# Mutating a nanobody against a Flavobacteriales DUF6922 domain-containing protein

Target, the DUF6922 domain-containing protein: MDFEKAYKTIIVRIIEHRKQDEIDKIVHFYGHEKVIKTIRDEIYFLPNYAIDRAIRFFPELKKEEMYCYLNRKDNPYHWI

Starting nanobody, numbered sequentially rather than by an antibody scheme: QVQLQESGGGLVQPGGSLRLSCAASGSVDNIYNMGWYRQDPGKGRELVALIYSYGYPSYAGSVKGRFTISRDNAKNTVYLEMSSLKPEDTAVYYCNARQLEDDYDFLDFWGQGTQVTVSS

In silico complex, binder last:
Amino acid sequence: MDFEKAYKTIIVRIIEHRKQDEIDKIVHFYGHEKVIKTIRDEIYFLPNYAIDRAIRFFPELKKEEMYCYLNRKDNPYHWI
Amino acid sequence: QVQLQESGGGLVQPGGSLRLSCAASGSVDNIYNMGWYRQDPGKGRELVALIYSYGYPSYAGSVKGRFTISRDNAKNTVYLEMSSLKPEDTAVYYCNARQLEDDYDFLDFWGQGTQVTVSS
Repeated sequence: MDFEKAYKTIIVRIIEHRKQDEIDKIVHFYGHEKVIKTIRDEIYFLPNYAIDRAIRFFPELKKEEMYCYLNRKDNPYHWI
Repeated sequence: QVQLQESGGGLVQPGGSLRLSCAASGSVDNIYNMGWYRQDPGKGRELVALIYSYGYPSYAGSVKGRFTISRDNAKNTVYLEMSSLKPEDTAVYYCNARQLEDDYDFLDFWGQGTQVTVSS
């Protein structure tokens, strides 16, 4: 599978639906900093509950710095 | 449940150092992260530093380079080494532990807080 597209999809799905141990596995595979950067700077679309889960998993994330949060008011059906 | 005991706070001069400790006891399995938050009167708690179960530390920008968080897994204890302390670091410091409750949720446990005062 396409690893560059797959890492964003994998991170999104794990944040949305997965257990802590699976989050630990993606952190070990990609590295903590890449996971944080992907969530903060590269993922354009997350539903509100998934933004909240991401911050619970990674408390250093700030909603007002996340690209998916900054864009959600311009795309109400995908974010609300 | 998880009980958290902080120690190491106190009064120190600007430029000084302190070491905070937080010992976790009780049902300490499945703690995902532990860390330190601080609170000024009338404000919410601000993340200072945290360390994940896999050993990765993270810091607020205001303390990076001056504070170091570490973990002793055998003692279920985290430490915050604070150096180059400034008056703006004055706050009550709270230890936090996040424990997995189920697949999708966490329980937060808080210590009672320890006062750090940086004053001339």

All structures and outcomes here are computed predictions, with nothing measured at the bench.

## Round 1: p.Leu100Arg and p.Phe106Leu

In the binder's CDR3, Leu100 rests against target Gln20, while Phe106 lies on target Arg56 and Phe57. As a result of the two mutations, predicted affinity increases sharply, and both carry forward.

Arg100 adds a hydrogen bond to Gln20 and a salt bridge to target Asp24, and Leu106 keeps the phenylalanine's contacts. A positive charge beside an acidic residue plausibly helps, but neither mutation is tested alone.

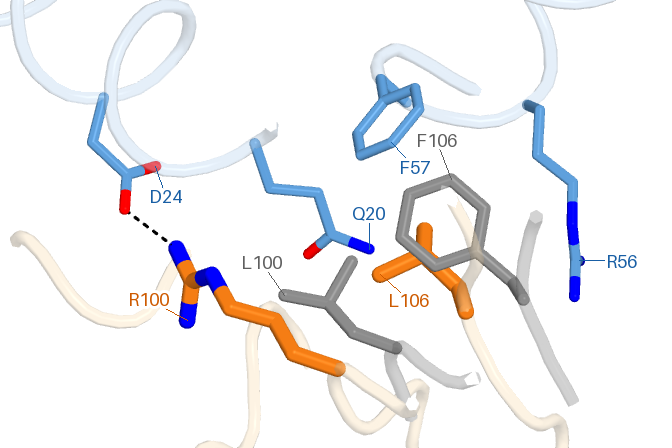
p.Leu100Arg and p.Phe106Leu near target Gln20, Asp24, Arg56 and Phe57, with old side chains gray, new ones orange and target residues blue. Here and below, any dashes link polar atoms that lie close in one sampled model; some don't hold up in repeat predictions, and the text doesn't count them.

## Round 2: p.Asn30Gly and p.Tyr32Arg

In CDR1, Asn30 has no lasting target contact, while Tyr32 leans on target Phe57 and hydrogen-bonds to its backbone. This pair makes for an essentially unchanged binder in the model and is set aside.

Gly30 stays clear of the target. Arg32 preserves both Phe57 interactions and reaches target Asp24, so an extra salt bridge need not bring a gain.

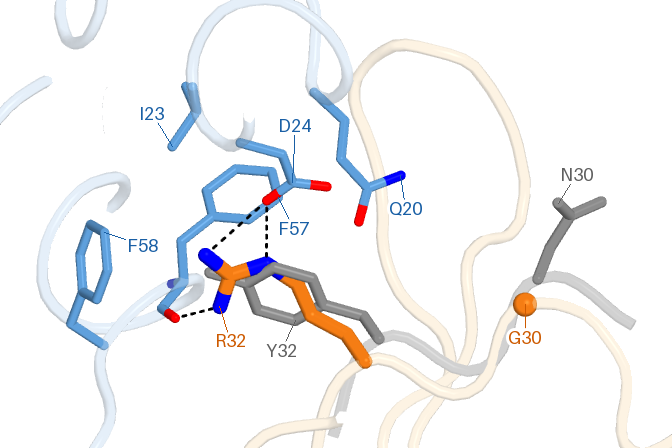
p.Asn30Gly and p.Tyr32Arg, with target Gln20, Asp24 and Phe57.

## Round 3: p.Tyr52Phe, p.Arg100Thr and p.Glu101Arg

Tyr52 in CDR2 contacts target His32, Phe58 and Glu60, hydrogen-bonding to the last. In CDR3, Arg100 engages target Gln20 and Asp24, and Glu101 grazes Gln20. Versus the best design so far, this variant is predicted to bind much more weakly and is dropped.

Phe52 keeps the packing but lacks the hydroxyl for Glu60. Thr100 loses the hydrogen bond and salt bridge, and Arg101 finds no partner. The missing polar contacts probably matter, though their shares are unknown.

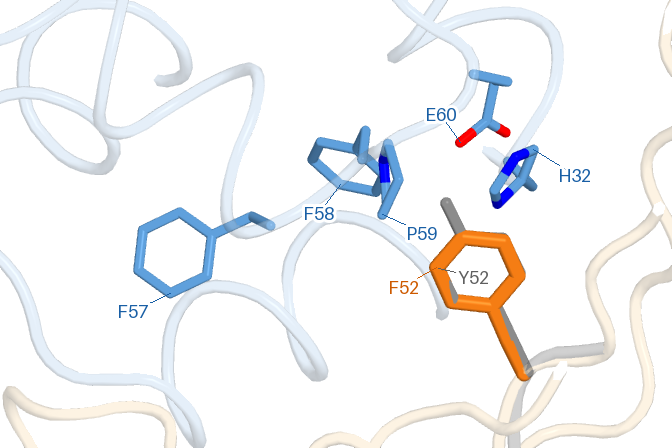
p.Tyr52Phe, with target His32, Phe58 and Glu60.

## Round 4: p.Tyr32Arg

Now only Tyr32, the CDR1 contact with target Phe57, changes. Computed affinity holds, and the tyrosine stays.

Arg32 again keeps the Phe57 interactions and pairs with target Asp24. The cost of pulling charges out of water may offset that salt bridge.

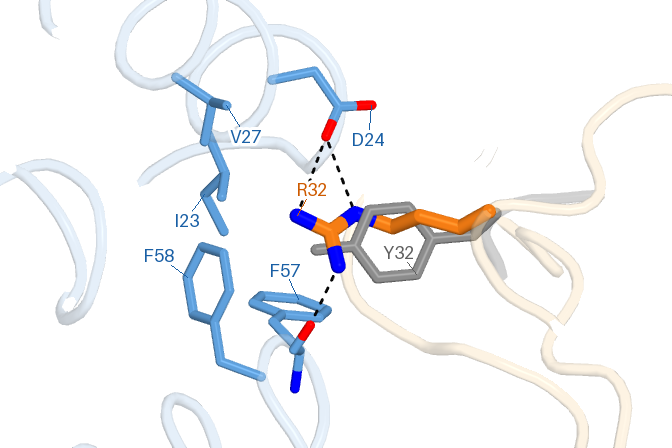
p.Tyr32Arg, with target Asp24, Phe57 and Phe58.

## Round 5: p.Tyr32Thr

The same tyrosine, bonded to the backbone of target Phe57, becomes a small polar residue. This makes for a worse predicted binder and is not kept.

Thr32 touches target Gln20 but loses Phe57 altogether. It is probably too short to reach where tyrosine and arginine do.

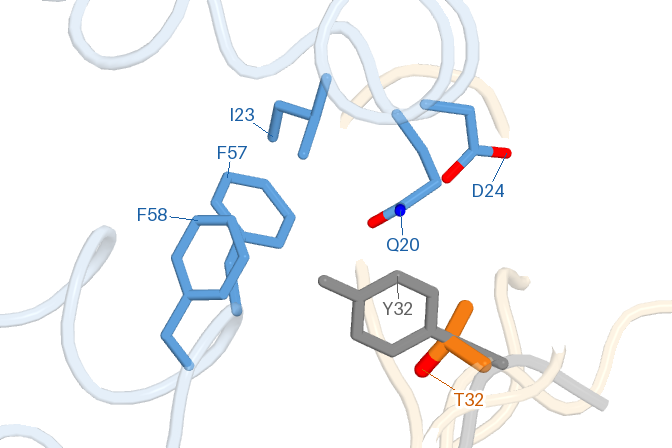
p.Tyr32Thr, with target Gln20 and Phe57.

## Round 6: p.Asn33Thr

Asn33 in CDR1 only brushes target Phe57 and Pro59. The variant and the best design so far are expected to bind about equally, so Asn33 remains.

Thr33 makes no persistent contact, and there seems to have been little to lose.

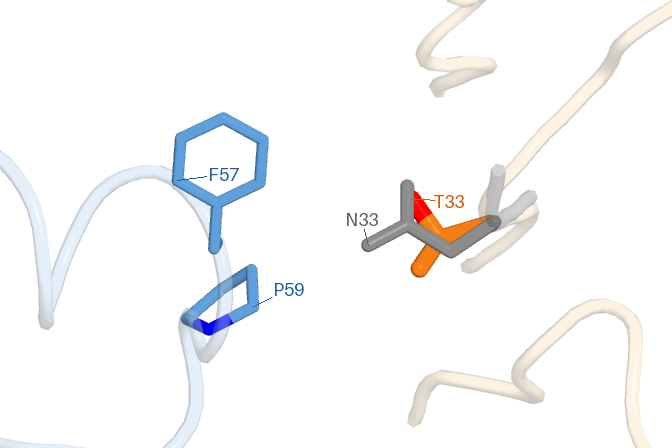
p.Asn33Thr, with target Phe57 and Pro59.

## Round 7: p.Glu101Arg and p.Tyr104Phe

In CDR3, Glu101 skims target Gln20, and Tyr104 sits against target Arg18 and Lys19. With both mutations, modelled affinity stays level, and neither is adopted.

Arg101 is just as peripheral, while Phe104 extends its contacts to target Ile23, Arg53 and Phe57. The hydroxyl looks dispensable here, and the tolerated Arg101 points toward positions 52 and 100 for the loss in round 3.

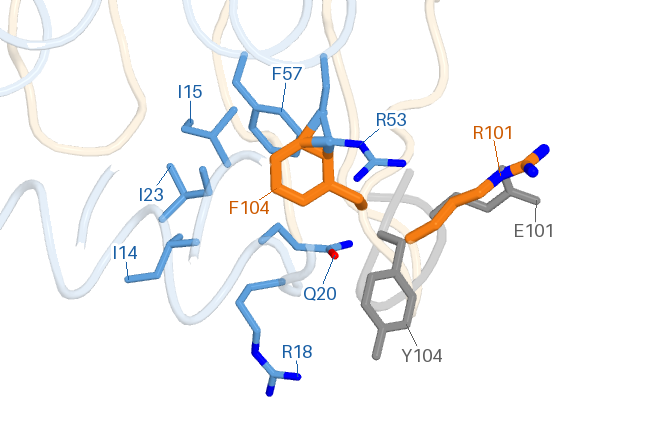
p.Glu101Arg and p.Tyr104Phe, with target Arg18, Gln20, Ile23, Arg53 and Phe57.

## Round 8: p.Asn30Gly, p.Tyr32Arg and p.Asn33Thr

These CDR1 mutations replace the unengaged Asn30, the Tyr32 on target Phe57, and the Asn33 at the fringe of target Phe57 and Pro59. Together they make for a better predicted binder, and all three carry forward.

Arg32 holds Phe57, touches target Gln20 and takes over target Asp24 from binder Arg100. Thr33 now settles on Pro59, and binder Arg98 gains a hydrogen bond to the backbone of target Ile55. Since rounds 2, 4 and 6 show no gain, the benefit appears to need a combination, perhaps because it reseats the loop.

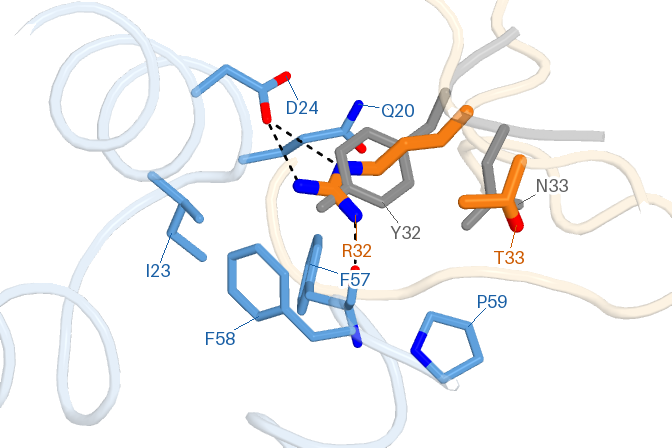
p.Tyr32Arg and p.Asn33Thr, with target Gln20, Asp24, Phe57 and Pro59.

## Round 9: p.Arg32Glu

This reverses the charge of the CDR1 residue that contacts target Gln20, Asp24 and Phe57. Compared with the best design so far, the variant is predicted to bind far more weakly, so Arg32 stays.

Glu32 retains only Gln20 and puts a negative charge beside Asp24. Repulsion likely compounds the loss of Phe57, whose backbone carbonyl needs a hydrogen-bond donor.

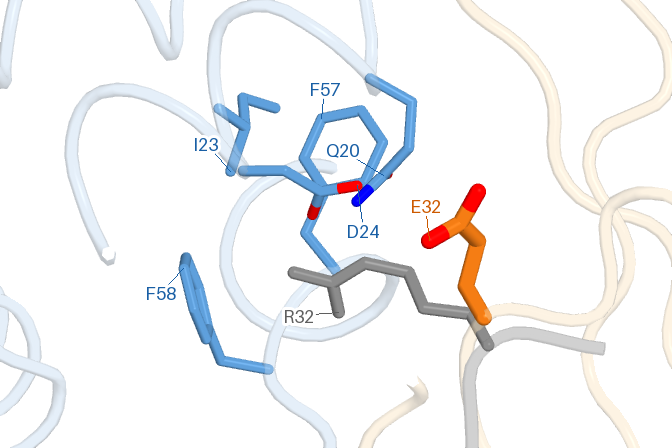
p.Arg32Glu, with target Gln20, Asp24 and Phe57.

## Round 10: p.Tyr54Met and p.Asp105Trp

Tyr54 in CDR2 lies against target Val27 and His32 and hydrogen-bonds to the histidine. Asp105 in CDR3 forms a salt bridge with target Arg56. As a result of these mutations, predicted affinity falls steeply, and both are discarded.

Met54 hardly reaches His32. Trp105 lies against target Arg53 and Arg56, and binder Asp108 picks up the salt bridge. That replacement makes position 54 the likelier culprit, although this pair cannot settle it.

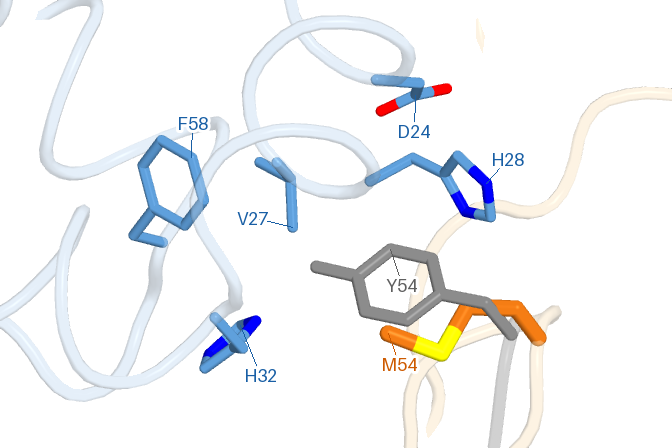
p.Tyr54Met, with target Val27 and His32.

## Round 11: p.Tyr54His

Here Tyr54, the partner of target Val27 and His32, changes alone. Histidine makes for a worse binder in the model and is not retained.

His54 only grazes both residues, and the hydrogen bond is gone. A smaller polar ring apparently cannot match tyrosine's reach.

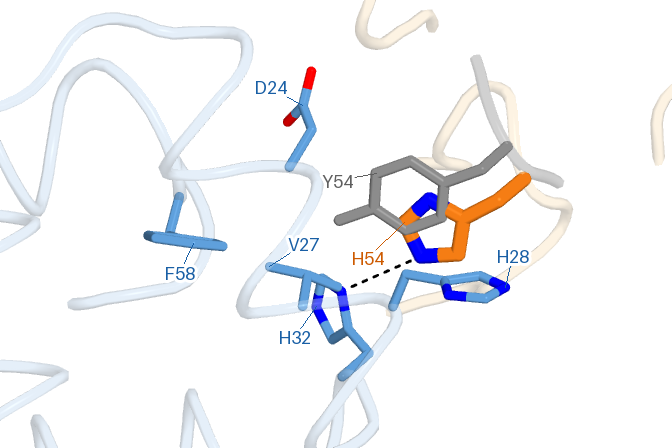
p.Tyr54His, with target Val27 and His32.

## Round 12: p.Tyr56Leu, p.Asp103Asn and p.Tyr104Glu

Tyr56 in CDR2 covers target His32 and Glu33. In CDR3, Asp103 pairs with target Lys19, and Tyr104 rests on target Arg18 and Lys19. This variant is expected to bind more weakly than the best design so far, which stands.

Leu56 keeps only His32. Asn103 loses the salt bridge but retains a backbone hydrogen bond to target Gln20, and Glu104 makes only glancing contacts despite its basic neighbors. Any of these losses could contribute.

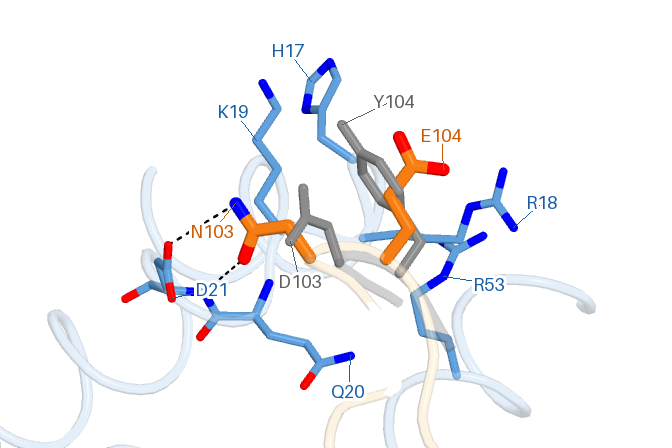
p.Asp103Asn and p.Tyr104Glu, with target Arg18, Lys19 and Gln20.

## Round 13: p.Tyr54Leu and p.Ser58Asn

Both sites are in CDR2, with Tyr54 on target Val27 and His32, and Ser58 against target Glu60. With this pair, computed affinity drops heavily, and neither is kept.

Asn58 still touches Glu60, but Leu54 loses its hold on the target. That implicates position 54 again, where hydrophobicity alone seems insufficient.

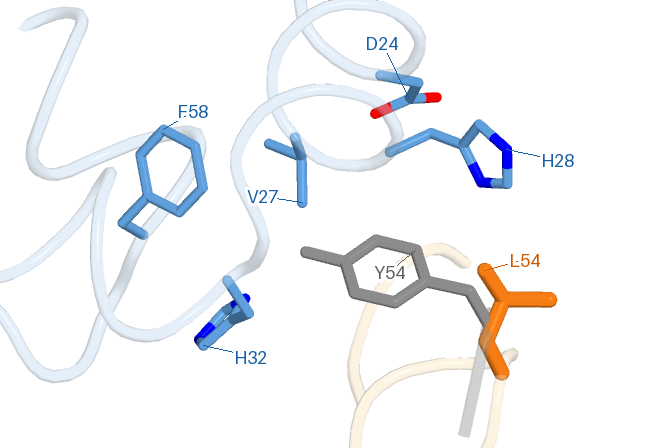
p.Tyr54Leu, with target Val27 and His32.

## Round 14: p.Ser58Phe

Binder Ser58, next to target Glu60, becomes much bulkier. This makes for a binder of about the same predicted strength, so serine stays.

The new ring also touches Glu60, while binder Tyr52 stops packing there. The position seems to tolerate bulk without rewarding it.

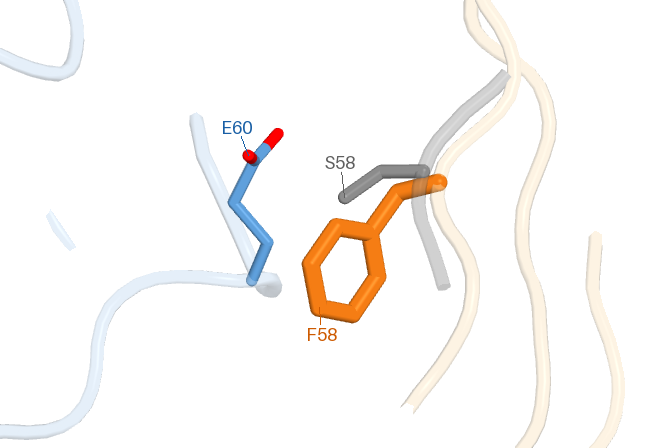
p.Ser58Phe, with target Glu60.

## Round 15: p.Pro57Ile

Pro57 in CDR2 has no regular contact with the target. The variant is predicted to bind more tightly than the best design so far and replaces it.

Ile57 makes no lasting contact either. Elsewhere, binder Arg100 pairs with target Asp21 and binder Asp108 with target Arg56, but both bridges also appear in the weaker variants of rounds 10 and 13. The contacts therefore leave the gain unexplained, though removing proline may relax the backbone.

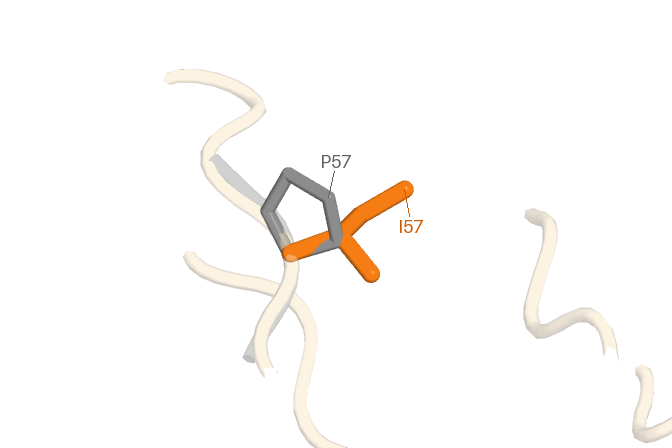
p.Pro57Ile, with no target residue close enough to draw.

## Round 16: p.Arg98Lys

Arg98 in CDR3 hydrogen-bonds to the backbones of target Ile55 and Arg56 and lies against Arg56 and Pro59. With lysine, predicted affinity holds, and arginine is retained.

Lys98 keeps only Pro59. Relief from the neighboring positive charge of Arg56 might balance the lost bonds.

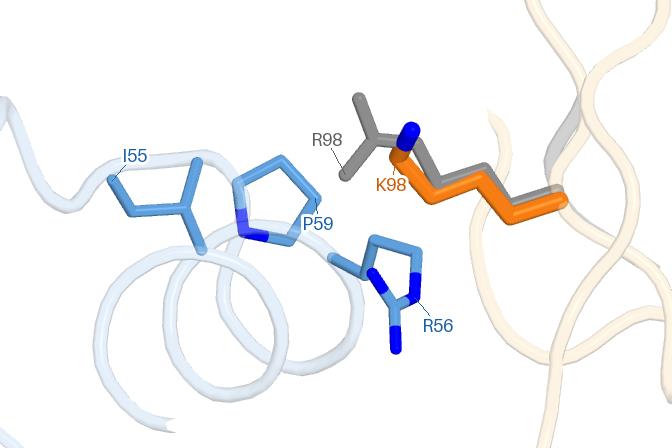
p.Arg98Lys, with target Ile55, Arg56 and Pro59.

## Round 17: p.Glu101Leu

Glu101 in CDR3 now has no consistent target contact. Leucine makes for an effectively unchanged binder in the model and is left out.

Leu101 also stays off the target. Binder Arg100 loses its bridge to target Asp21, which suggests that this pairing contributes little.

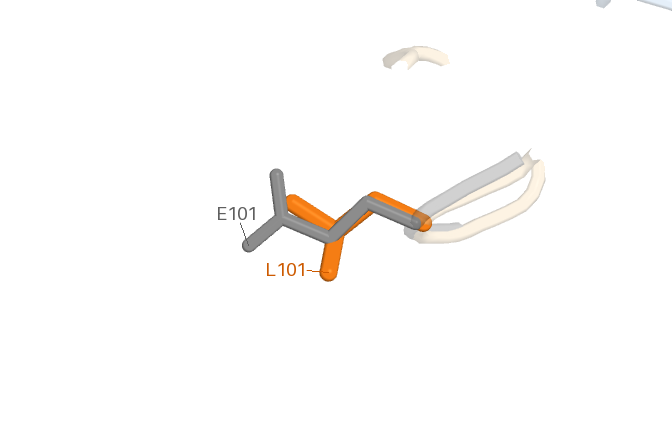
p.Glu101Leu, with no target residue near enough to show.

## Round 18: p.Tyr54Gly, p.Arg98Ile and p.Tyr104Val

Binder Tyr54 contacts target Val27 and His32, Arg98 engages target Ile55, Arg56 and Pro59, and Tyr104 sits on target Arg18 and Lys19 with a backbone-mediated hydrogen bond to Arg53. Against the best design so far, this variant is predicted to bind much more weakly and is dropped.

Gly54 loses its contacts, Ile98 only skims the target, and Val104 keeps the packing without the hydrogen bond. Binder Arg32 also lets go of target Asp24. Losing Tyr54 is a likely contributor, but the effects cannot be separated.

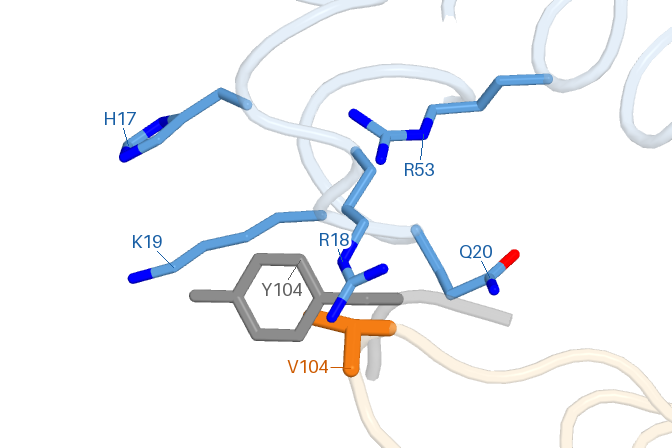
p.Tyr104Val, with target Arg18, Lys19 and Arg53.

## The final design and what this target wants

The best design overall comes from round 15 and is predicted to bind far better than the starting nanobody. It carries p.Asn30Gly, p.Tyr32Arg, p.Asn33Thr, p.Pro57Ile, p.Leu100Arg and p.Phe106Leu.

Final sequence: QVQLQESGGGLVQPGGSLRLSCAASGSVDGIRTMGWYRQDPGKGRELVALIYSYGYISYAGSVKGRFTISRDNAKNTVYLEMSSLKPEDTAVYYCNARQREDDYDLLDFWGQGTQVTVSS

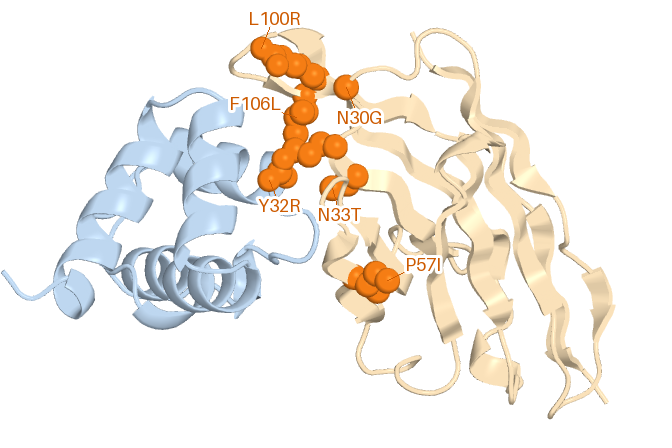
The final complex, with the target pale blue, the binder pale orange and side chains that differ from the start as orange spheres.

The predictions favor a long hydrogen-bond donor at binder position 32 that reaches target Phe57, with arginine also pairing with Asp24 and paying off alongside Gly30 and Thr33. They favor tyrosine at binder position 54, against target Val27 and His32, since every variant replacing it fares worse. Isoleucine is preferred to proline at binder position 57, apparently for indirect reasons.

Evidence from combined mutations also supports binder Tyr52 for target Glu60, Tyr56 for target His32 and Glu33, Asp103 for target Lys19, Arg100 near target Asp21 and Asp24, and an aromatic residue at 104. Binder Arg98 and Leu106 contact the stretch around target Arg56, although lysine serves about as well at 98. Binder positions 58 and 101 look permissive.

The changes to avoid, according to these predictions, are a short or acidic side chain at binder position 32 and a smaller or aliphatic replacement for Tyr54.